An arginine in an exposed loop is the most distinctive residue of the site examined here, on a bacterial MIP18 family-like domain-containing protein. Its long, positively charged side chain shares the surface with acidic and hydrophobic residues from nearby loops and helices. The binder is a nanobody of 119 residues. All structures and binding effects described here are computational predictions, not measurements.

Target sequence: MELKEKVAQALTQVIDPETSLDVMRMRLVTDLNVTDDGVVSLTFIPSSPVCPLGFQLAISIQEAIKRVEGVKDIKIDVKNFVYAEQVKMALEQNK

Starting nanobody sequence: QVQLAETGGGLVQPGGARTLSCAASESISNFFFMGWYRQAPGKPRELVAEILITGTAYYGDSLKGRFTISRDNAANTVNLQMNNLAPEDTALYYCNAERWKTGREREYWGQGTQVTVSS

Predicted complex (target, then binder):
Amino acid sequence: MELKEKVAQALTQVIDPETSLDVMRMRLVTDLNVTDDGVVSLTFIPSSPVCPLGFQLAISIQEAIKRVEGVKDIKIDVKNFVYAEQVKMALEQNK
Amino acid sequence: QVQLAETGGGLVQPGGARTLSCAASESISNFFFMGWYRQAPGKPRELVAEILITGTAYYGDSLKGRFTISRDNAANTVNLQMNNLAPEDTALYYCNAERWKTGREREYWGQGTQVTVSS
């Protein structure tokens, strides 16, 4: 299994507690790319601009990717969320 | 422009089986999700099954257990095995594909293939 597929598989384990569906099925993760160097990039789009789980889900996504062997760096953009900049700052701190 | 071509439709007896196949004009590894939807006359289109690039499959609630979706990377197809077909499974079956990106040109549909289960 290639690294990008391992990352996608890991993300199927991140469950939104409000829906009980994984973030991939919900299409909350878009633009997923994994370079040969192990750099993972993606865009997180919460289900609403005021999603109360926006921070929690973003951190859970990052943590799931961190556990994948071969990942060297993680770049998560956040769109359509009122606290997008704050989430991106928290993700940098949590690296 | 991505093209999706469905094959495998036709007339089938109750209790019978059918495999639908969806071929894509580019590598199926370019799509994050591929899947099958169906629409019977006068009914809304409904999800039958979808499969993530990893092979993880998701099924519509009423169809679990009789239908199996799979990816065949060598043949570049996504296939739907349908077993124990009944007249209520009569519908136009559509292949669908979604890319890794958001936007208008990120979702593609086939023209559909008719499956008709005789009553």
């Amino acid at each position: 299994m290639e690294l990008k597929e391992k990352v996608a598989q890991a993300l199927t384990q991140v469950i939104d507690p409000e829906t009980s569906l994984d973030v991939m099925r919900m299409r909350l993760v878009t633009d997923l790319n994994v370079t040969d160097d192990g750099v993972v990039s993606l865009t997180f789009i919460p289900s609403s601009p005021v999603c109360p789980l926006g921070f929690q889900l973003a951190i859970s996504i990052q943590e799931a990717i961190k556990r994948v062997e071969g990942v060297k760096d993680i770049k998560i953009d956040v769109k359509n969320f009122v606290y997008a900049e704050q989430v991106k700052m928290a993700l940098e701190q949590n690296k | 422009q991505v093209q999706l071509a469905e094959t495998g439709g036709g007339l089938v007896q109750p209790g019978g089986a059918r495999t639908l196949s969806c071929a894509a004009s580019e590598s199926i590894s370019n799509f994050f999700f591929m899947g099958w939807y169906r629409q019977a006359p006068g009914k809304p289109r409904e999800l039958v099954a979808e499969i993530l690039i990893t092979g993880t499959a998701y099924y519509g609630d009423s169809l679990k257990g009789r239908f199996t979706i799979s990816r065949d990377n060598a043949a570049n197809t996504v296939n739907l095995q349908m077993n124990n077909l009944a007249p209520e499974d009569t519908a136009l079956y559509y292949c669908n594909a979604e890319r890794w990106k958001t936007g208008r040109e990120r979702e593609y549909w086939g023209q559909g293939t008719q499956v008709t289960v005789s009553s």

Numbering runs sequentially along each chain and follows no antibody scheme. Each variant carries one swap in the binder and is compared with the reference, the best design up to that point. The first reference is the starting nanobody, which has no reliably modelled position on the target.

Changing threonine 56 to alanine, in CDR2, is predicted to diminish binding. The swap removes a hydroxyl and a methyl group from a branched side chain. Neither version docks convincingly, so the loss cannot be traced to a contact.

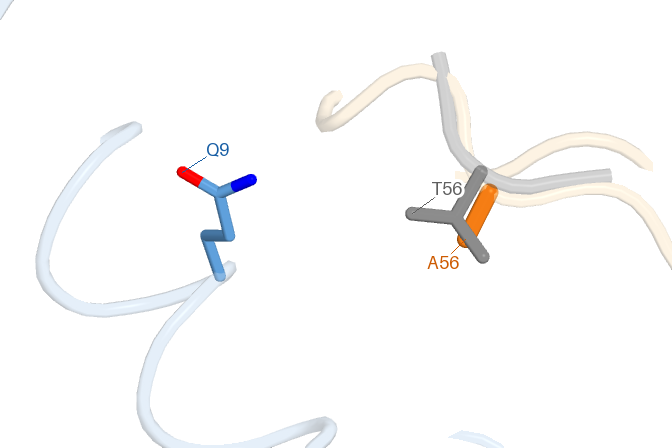
Threonine 56 to alanine near target Gln9, with the old side chain gray, the new one orange and target residues blue. Only one of the repeated predictions is pictured each time, with dashes for its possible hydrogen bonds; some don't hold up in repeat predictions, and the text doesn't count them.

With tyrosine 58 to lysine, also in CDR2, computed binding goes down. A flat aromatic ring gives way to a flexible, positively charged chain. The ring may offer a useful surface, but the binder's placement is too uncertain to show this.

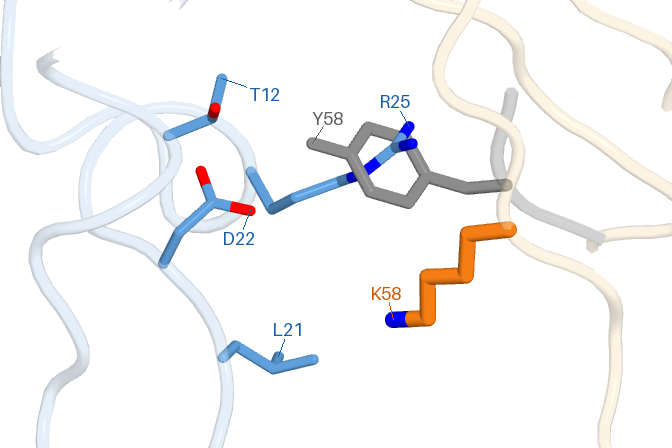
Tyrosine 58 to lysine, with target Thr12, Leu21, Asp22 and Arg25.

Swapping glutamate 50 to tryptophan, at the start of CDR2, is predicted to diminish binding. The variant loses a negative charge and gains a bulky ring system. Either could be responsible, and no dependable pose is available to separate them.

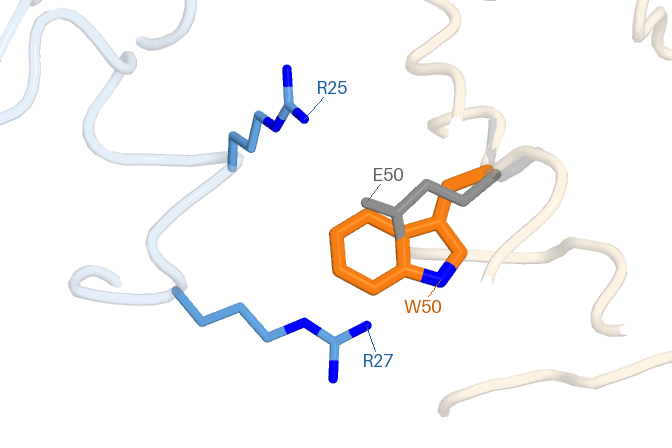
Glutamate 50 to tryptophan, with target Arg25 and Arg27.

Computed binding goes down when the CDR2 swap is leucine 52 to lysine. The complex remains poorly defined. If this position faces the target, a charged amine would be harder to bury than leucine's hydrocarbon.

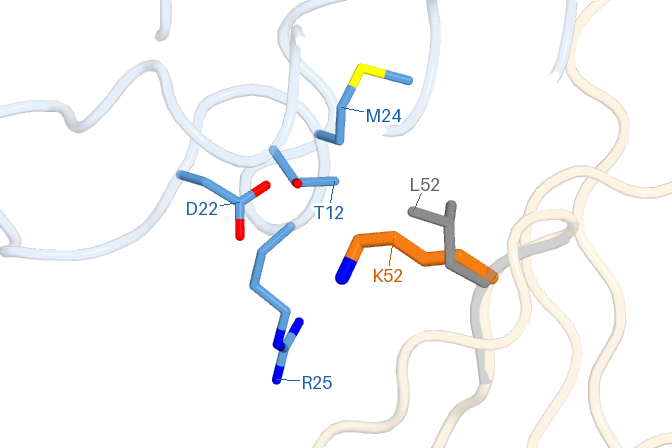
Leucine 52 to lysine, with target Thr12, Asp22, Met24 and Arg25.

At the same position, leucine 52 to asparagine is predicted to diminish binding, again without a settled pose. Asparagine is neutral, so added charge cannot account for both results. The loss of hydrophobic character is a more plausible common cause.

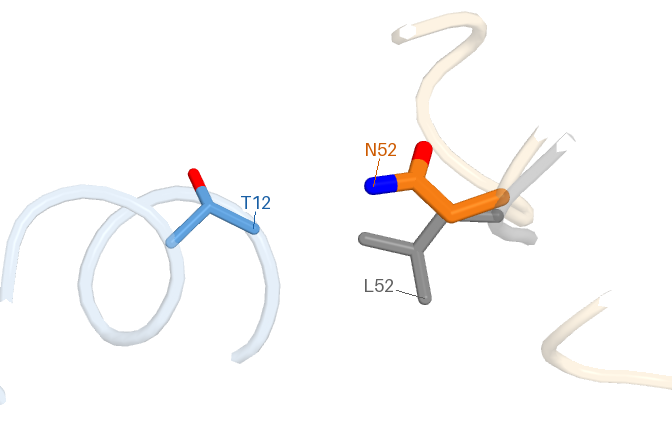
Leucine 52 to asparagine, with target Thr12.

In CDR1, phenylalanine 33 to glutamine sends computed binding down. A polar amide replaces a nonpolar ring, which may cost packing surface, although the models are too uncertain to identify a partner on the target.

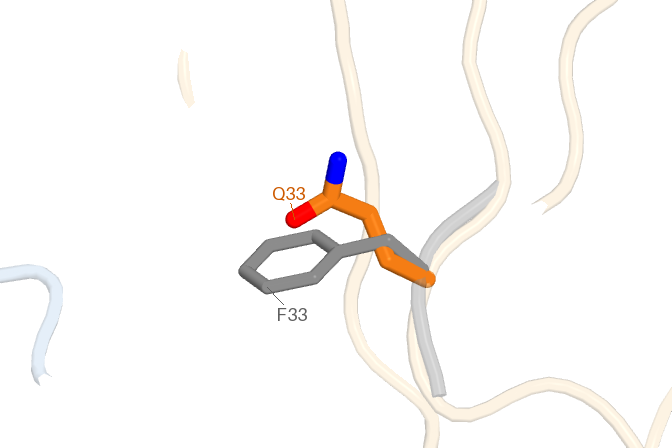
Phenylalanine 33 to glutamine, with the old binder laid onto the new pose and no target residue close enough to be drawn.

The CDR2 swap threonine 56 to serine is predicted to diminish binding, and the docking stays unresolved. Serine keeps the hydroxyl but, like alanine, lacks the branch. Together the two variants suggest that the hydroxyl alone is insufficient and that some bulk is useful here.

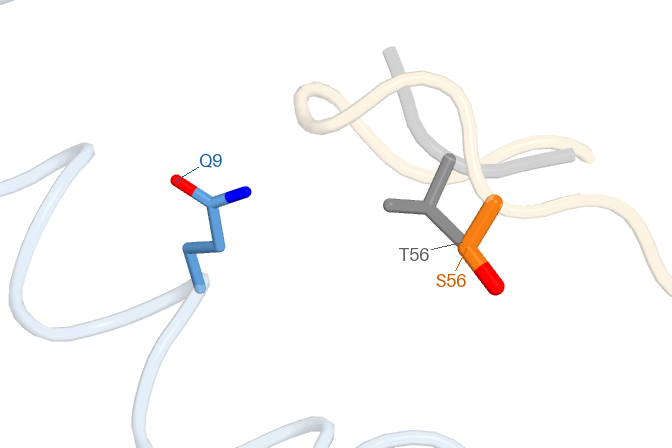
Threonine 56 to serine, with target Gln9.

For tyrosine 58 to asparagine in CDR2, computed binding goes down. Asparagine can form hydrogen bonds but has neither the reach nor the broad face of tyrosine. This fits the lysine result in pointing to the ring, though no reliable pose supports the inference.

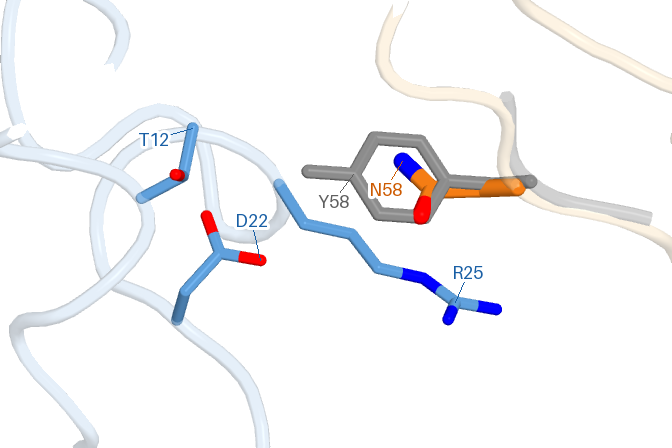
Tyrosine 58 to asparagine, with target Thr12, Asp22 and Arg25.

Changing isoleucine 53 to glycine is predicted to diminish binding. The swap removes this CDR2 side chain entirely and gives the backbone more freedom. Lost packing and a looser loop are both possible causes, which the uncertain models cannot distinguish.

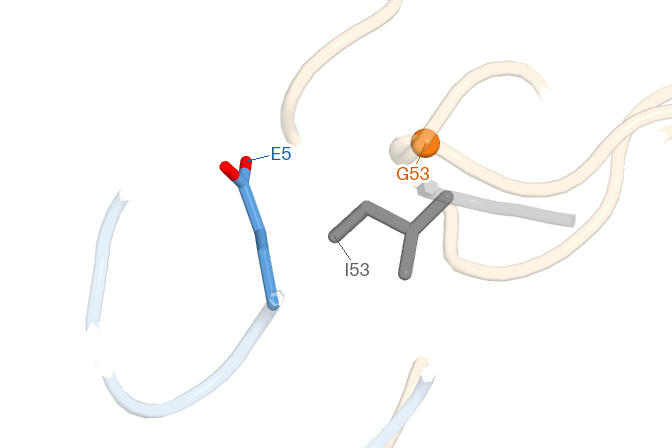
Isoleucine 53 to glycine, with target Glu5.

With threonine 56 to isoleucine in CDR2, computed binding is about level with the reference. This variant does adopt a defined pose, with Ile56 resting against Thr12 in the target's first helix. Isoleucine and threonine both branch at the beta carbon, whereas alanine and serine do not, so shape may matter more than polarity. The swap is not kept.

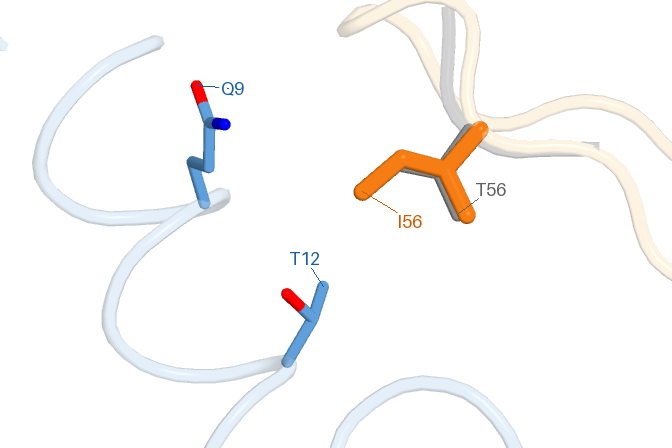
Threonine 56 to isoleucine, with target Gln9 and Thr12.

In CDR3, glutamate 98 to histidine is predicted to diminish binding, and no trustworthy pose emerges. As at position 50, the swap removes a carboxylate, which hints that negative charge suits this face of the binder. The starting nanobody remains the reference.

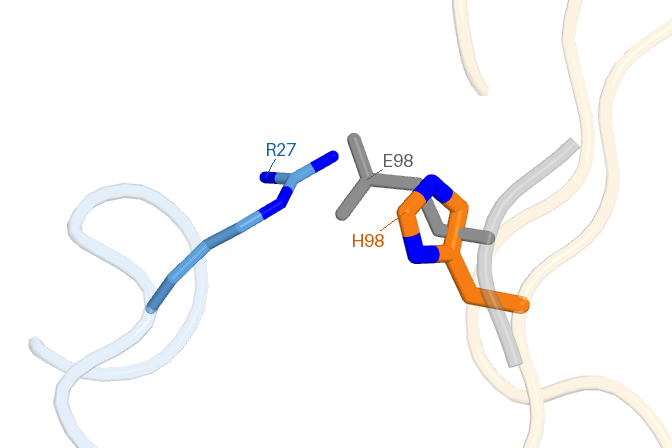
Glutamate 98 to histidine, with target Arg27.

Swapping phenylalanine 32 to leucine, in CDR1, is predicted to boost binding. Where the reference has no settled placement, the variant docks with its Leu32 against target Met24. Leucine is still hydrophobic but smaller than the rigid ring, and may fit more easily beside methionine's nonpolar chain. This variant becomes the reference.

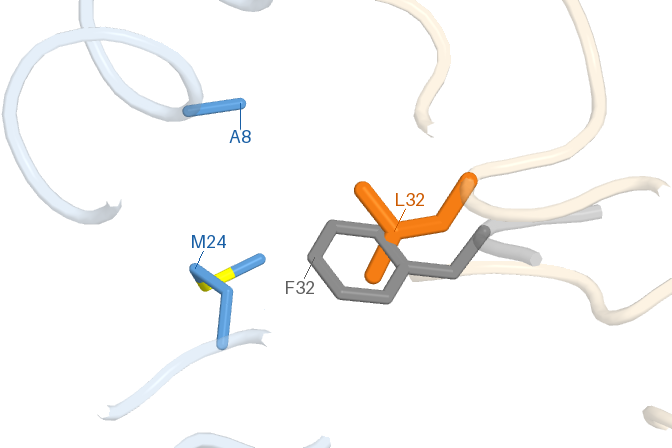
Phenylalanine 32 to leucine, with target Ala8 and Met24.

Computed binding goes up sharply with isoleucine 53 to valine in CDR2. Ile53 lies against Glu5 in the target's first helix, while valine, one carbon shorter, only grazes it. Elsewhere, binder Trp100 comes into contact with target Ala8 and binder Thr54 loses its contact with that residue.

These changes do not fully explain so large a gain. The shorter branch may let the binder settle differently on the helix while keeping the support that glycine, tried in the starting design, cannot give. Val53 is carried forward.

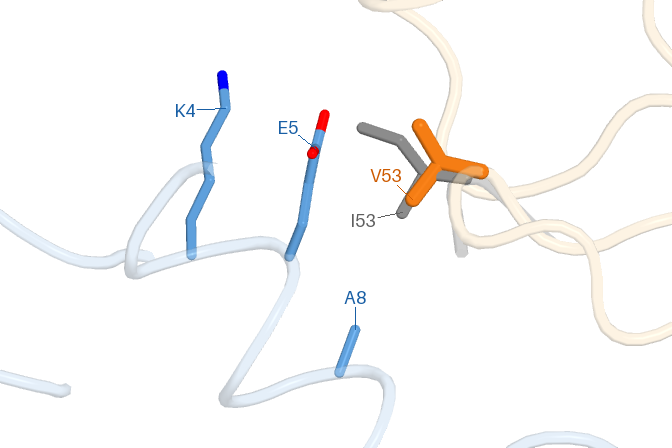
Isoleucine 53 to valine, with target Lys4, Glu5 and Ala8.

The CDR3 swap tryptophan 100 to phenylalanine is predicted to boost binding. Tryptophan spreads across target Lys4, Glu5, Ala8 and Leu32, whereas phenylalanine keeps only Lys4 and Leu32. Meanwhile, the backbone of binder Ser29 gains a hydrogen bond to target Lys4, binder Leu32 meets the target's own Leu32, and binder Leu52 reaches target Met24.

The smaller ring appears to let the neighboring loops move in, while still offering a nonpolar face to leucine and to the hydrocarbon stem of lysine. The variant becomes the reference.

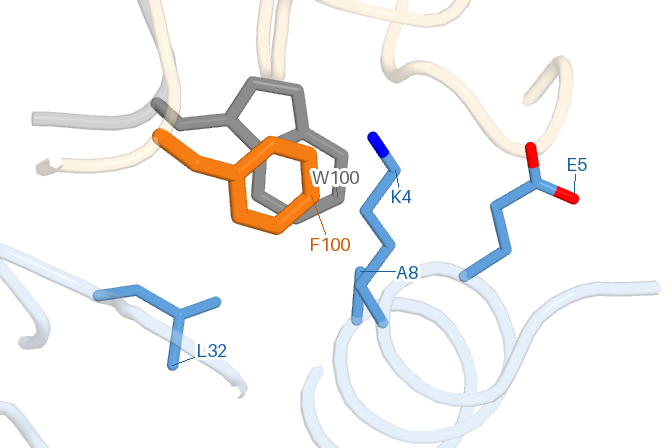
Tryptophan 100 to phenylalanine, with target Lys4, Glu5, Ala8 and Leu32.

With threonine 54 to serine in CDR2, computed binding goes up. In the current reference, Thr54 lies against target Glu5, Ala8 and Gln9, and serine retains the latter two. Binder Leu52 now touches target Ala8, and binder Thr56 touches target Thr12. Removing a methyl group probably allows CDR2 to lie closer along the helix, where the small alanine leaves room for an approach. Ser54 joins the reference.

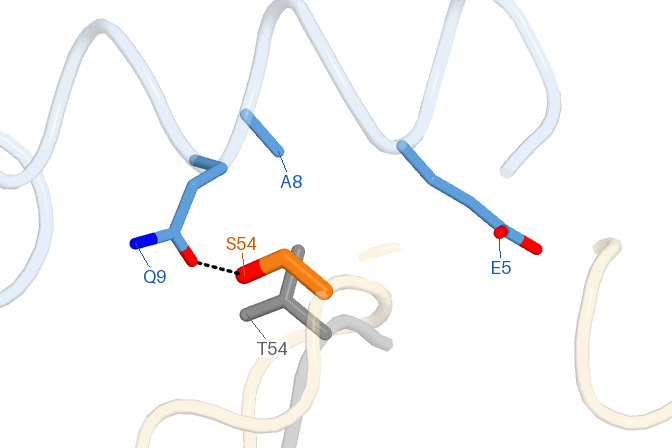
Threonine 54 to serine, with target Glu5, Ala8 and Gln9.

Changing tyrosine 58 to arginine in CDR2 is predicted to diminish binding greatly. Tyr58 forms a hydrogen bond with target Asp22 and lies against both Asp22 and Arg25. Arginine keeps the contact with Arg25 but loses Asp22 and brings its positive charge close to target Arg27. Binder Thr56 also parts from Thr12, and the backbone hydrogen bond from binder Tyr59 to Arg25 disappears.

Repulsion probably adds to the damage, but neutral asparagine also fares worse than tyrosine in the starting design. The likely cause shared by all three replacements is the loss of a ring that both packs and positions a hydroxyl. Tyr58 stays.

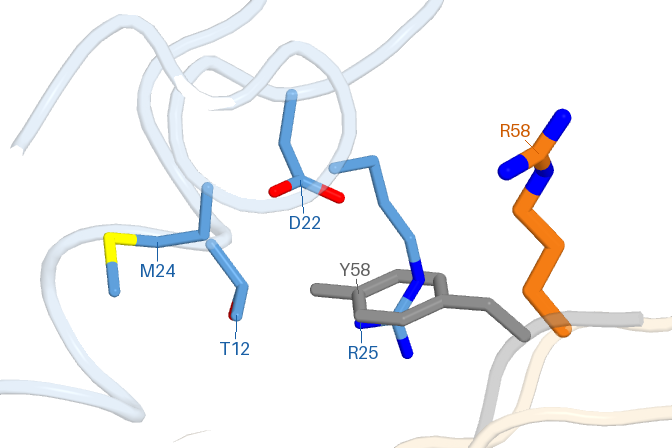
Tyrosine 58 to arginine, with target Thr12, Asp22, Met24 and Arg25.

Next door in CDR2, tyrosine 59 to phenylalanine leaves computed binding essentially unchanged. Both residues form a hydrogen bond to target Arg25 through their backbone, so the side-chain hydroxyl has no evident role at the interface. The reference keeps its tyrosine.

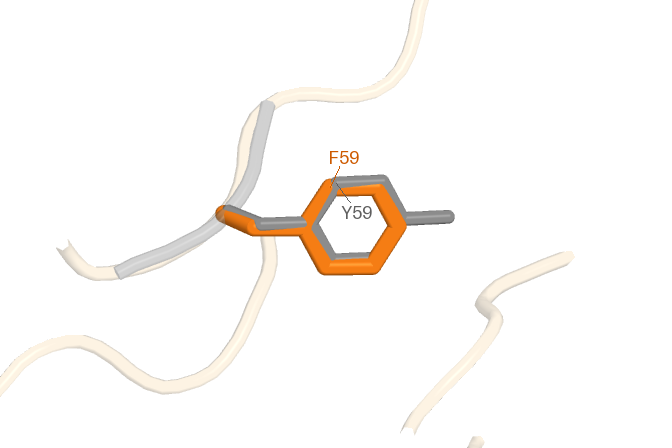
Tyrosine 59 to phenylalanine, with no target residue close enough to be drawn.

Computed binding goes down steeply with leucine 52 to phenylalanine in CDR2. Leu52 sits against target Ala8, while the variant no longer has a dependable pose at all. The ring is probably too large or too rigid for this space. Read alongside lysine and asparagine, the result suggests that the position needs leucine's shape as well as its hydrophobicity, and the swap is not kept.

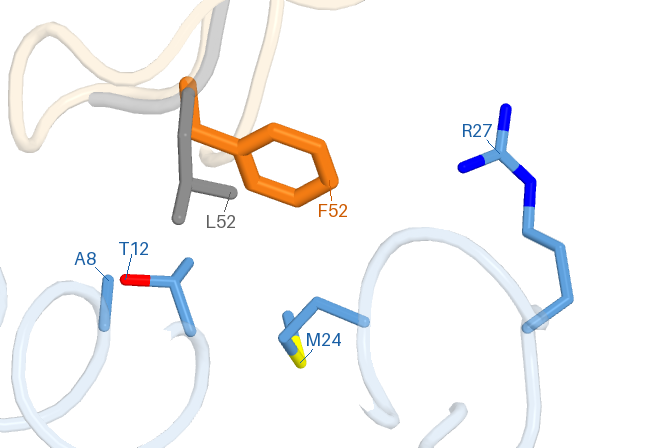
Leucine 52 to phenylalanine, with target Ala8, Thr12, Met24 and Arg27.

The best design overall combines phenylalanine 32 to leucine, isoleucine 53 to valine, tryptophan 100 to phenylalanine and threonine 54 to serine. Its computed binding is far above that of the starting nanobody, and its interface is modelled with confidence.

Final nanobody sequence: QVQLAETGGGLVQPGGARTLSCAASESISNFLFMGWYRQAPGKPRELVAEILVSGTAYYGDSLKGRFTISRDNAANTVNLQMNNLAPEDTALYYCNAERFKTGREREYWGQGTQVTVSS

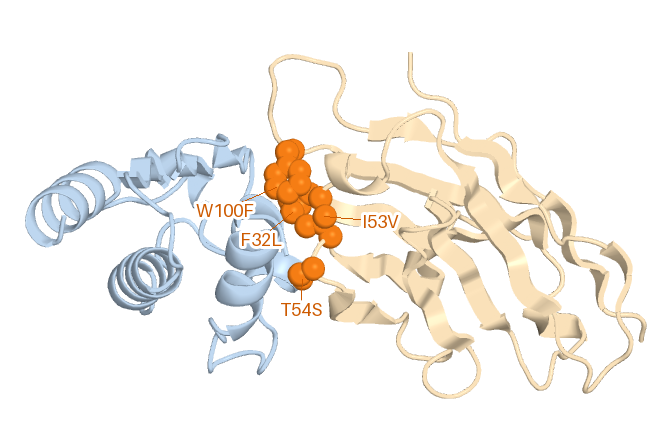
The whole final complex, with the target pale blue, the binder pale orange and the side chains that differ from the start as orange spheres.

Against this target, the predictions favor a close fit made with modestly sized side chains, since every retained swap trims a residue while preserving its chemical character. Along the target's first helix, they favor leucine at binder position 52 against Ala8, valine at 53 beside Glu5, serine at 54 over Ala8 and Gln9, and a beta-branched residue at 56 against Thr12. The target's Met24 and Leu32 suit nonpolar partners: binder Leu32 touches both, Phe33 covers Met24 and Arg27, and Phe100 lies against Leu32 and Lys4.

For the charged residues, the predictions favor complementary partners. In the final model, binder Glu50 and Glu98 both form salt bridges with target Arg27, which plausibly explains why replacing either lowers computed binding. Tyrosine at 58 supplies a ring and hydroxyl for the patch formed by Asp22 and Arg25. Binder Arg106 pairs with target Asp31 and Lys101 lies against it, while backbone hydrogen bonds link binder Ser29, Tyr59 and Lys101 to target Lys4, Arg25 and Leu32, respectively. Positions 29, 101 and 106 are untested, so their importance rests on the model alone.

The predictions argue against positive charge near target Arg27, against removing the binder's acids at 50 and 98 or its rings at 33 and 58, and against polar or aromatic replacements at 52. They also set a limit on trimming: glycine at 53 and alanine or serine at 56 appear to leave too little side chain for this surface.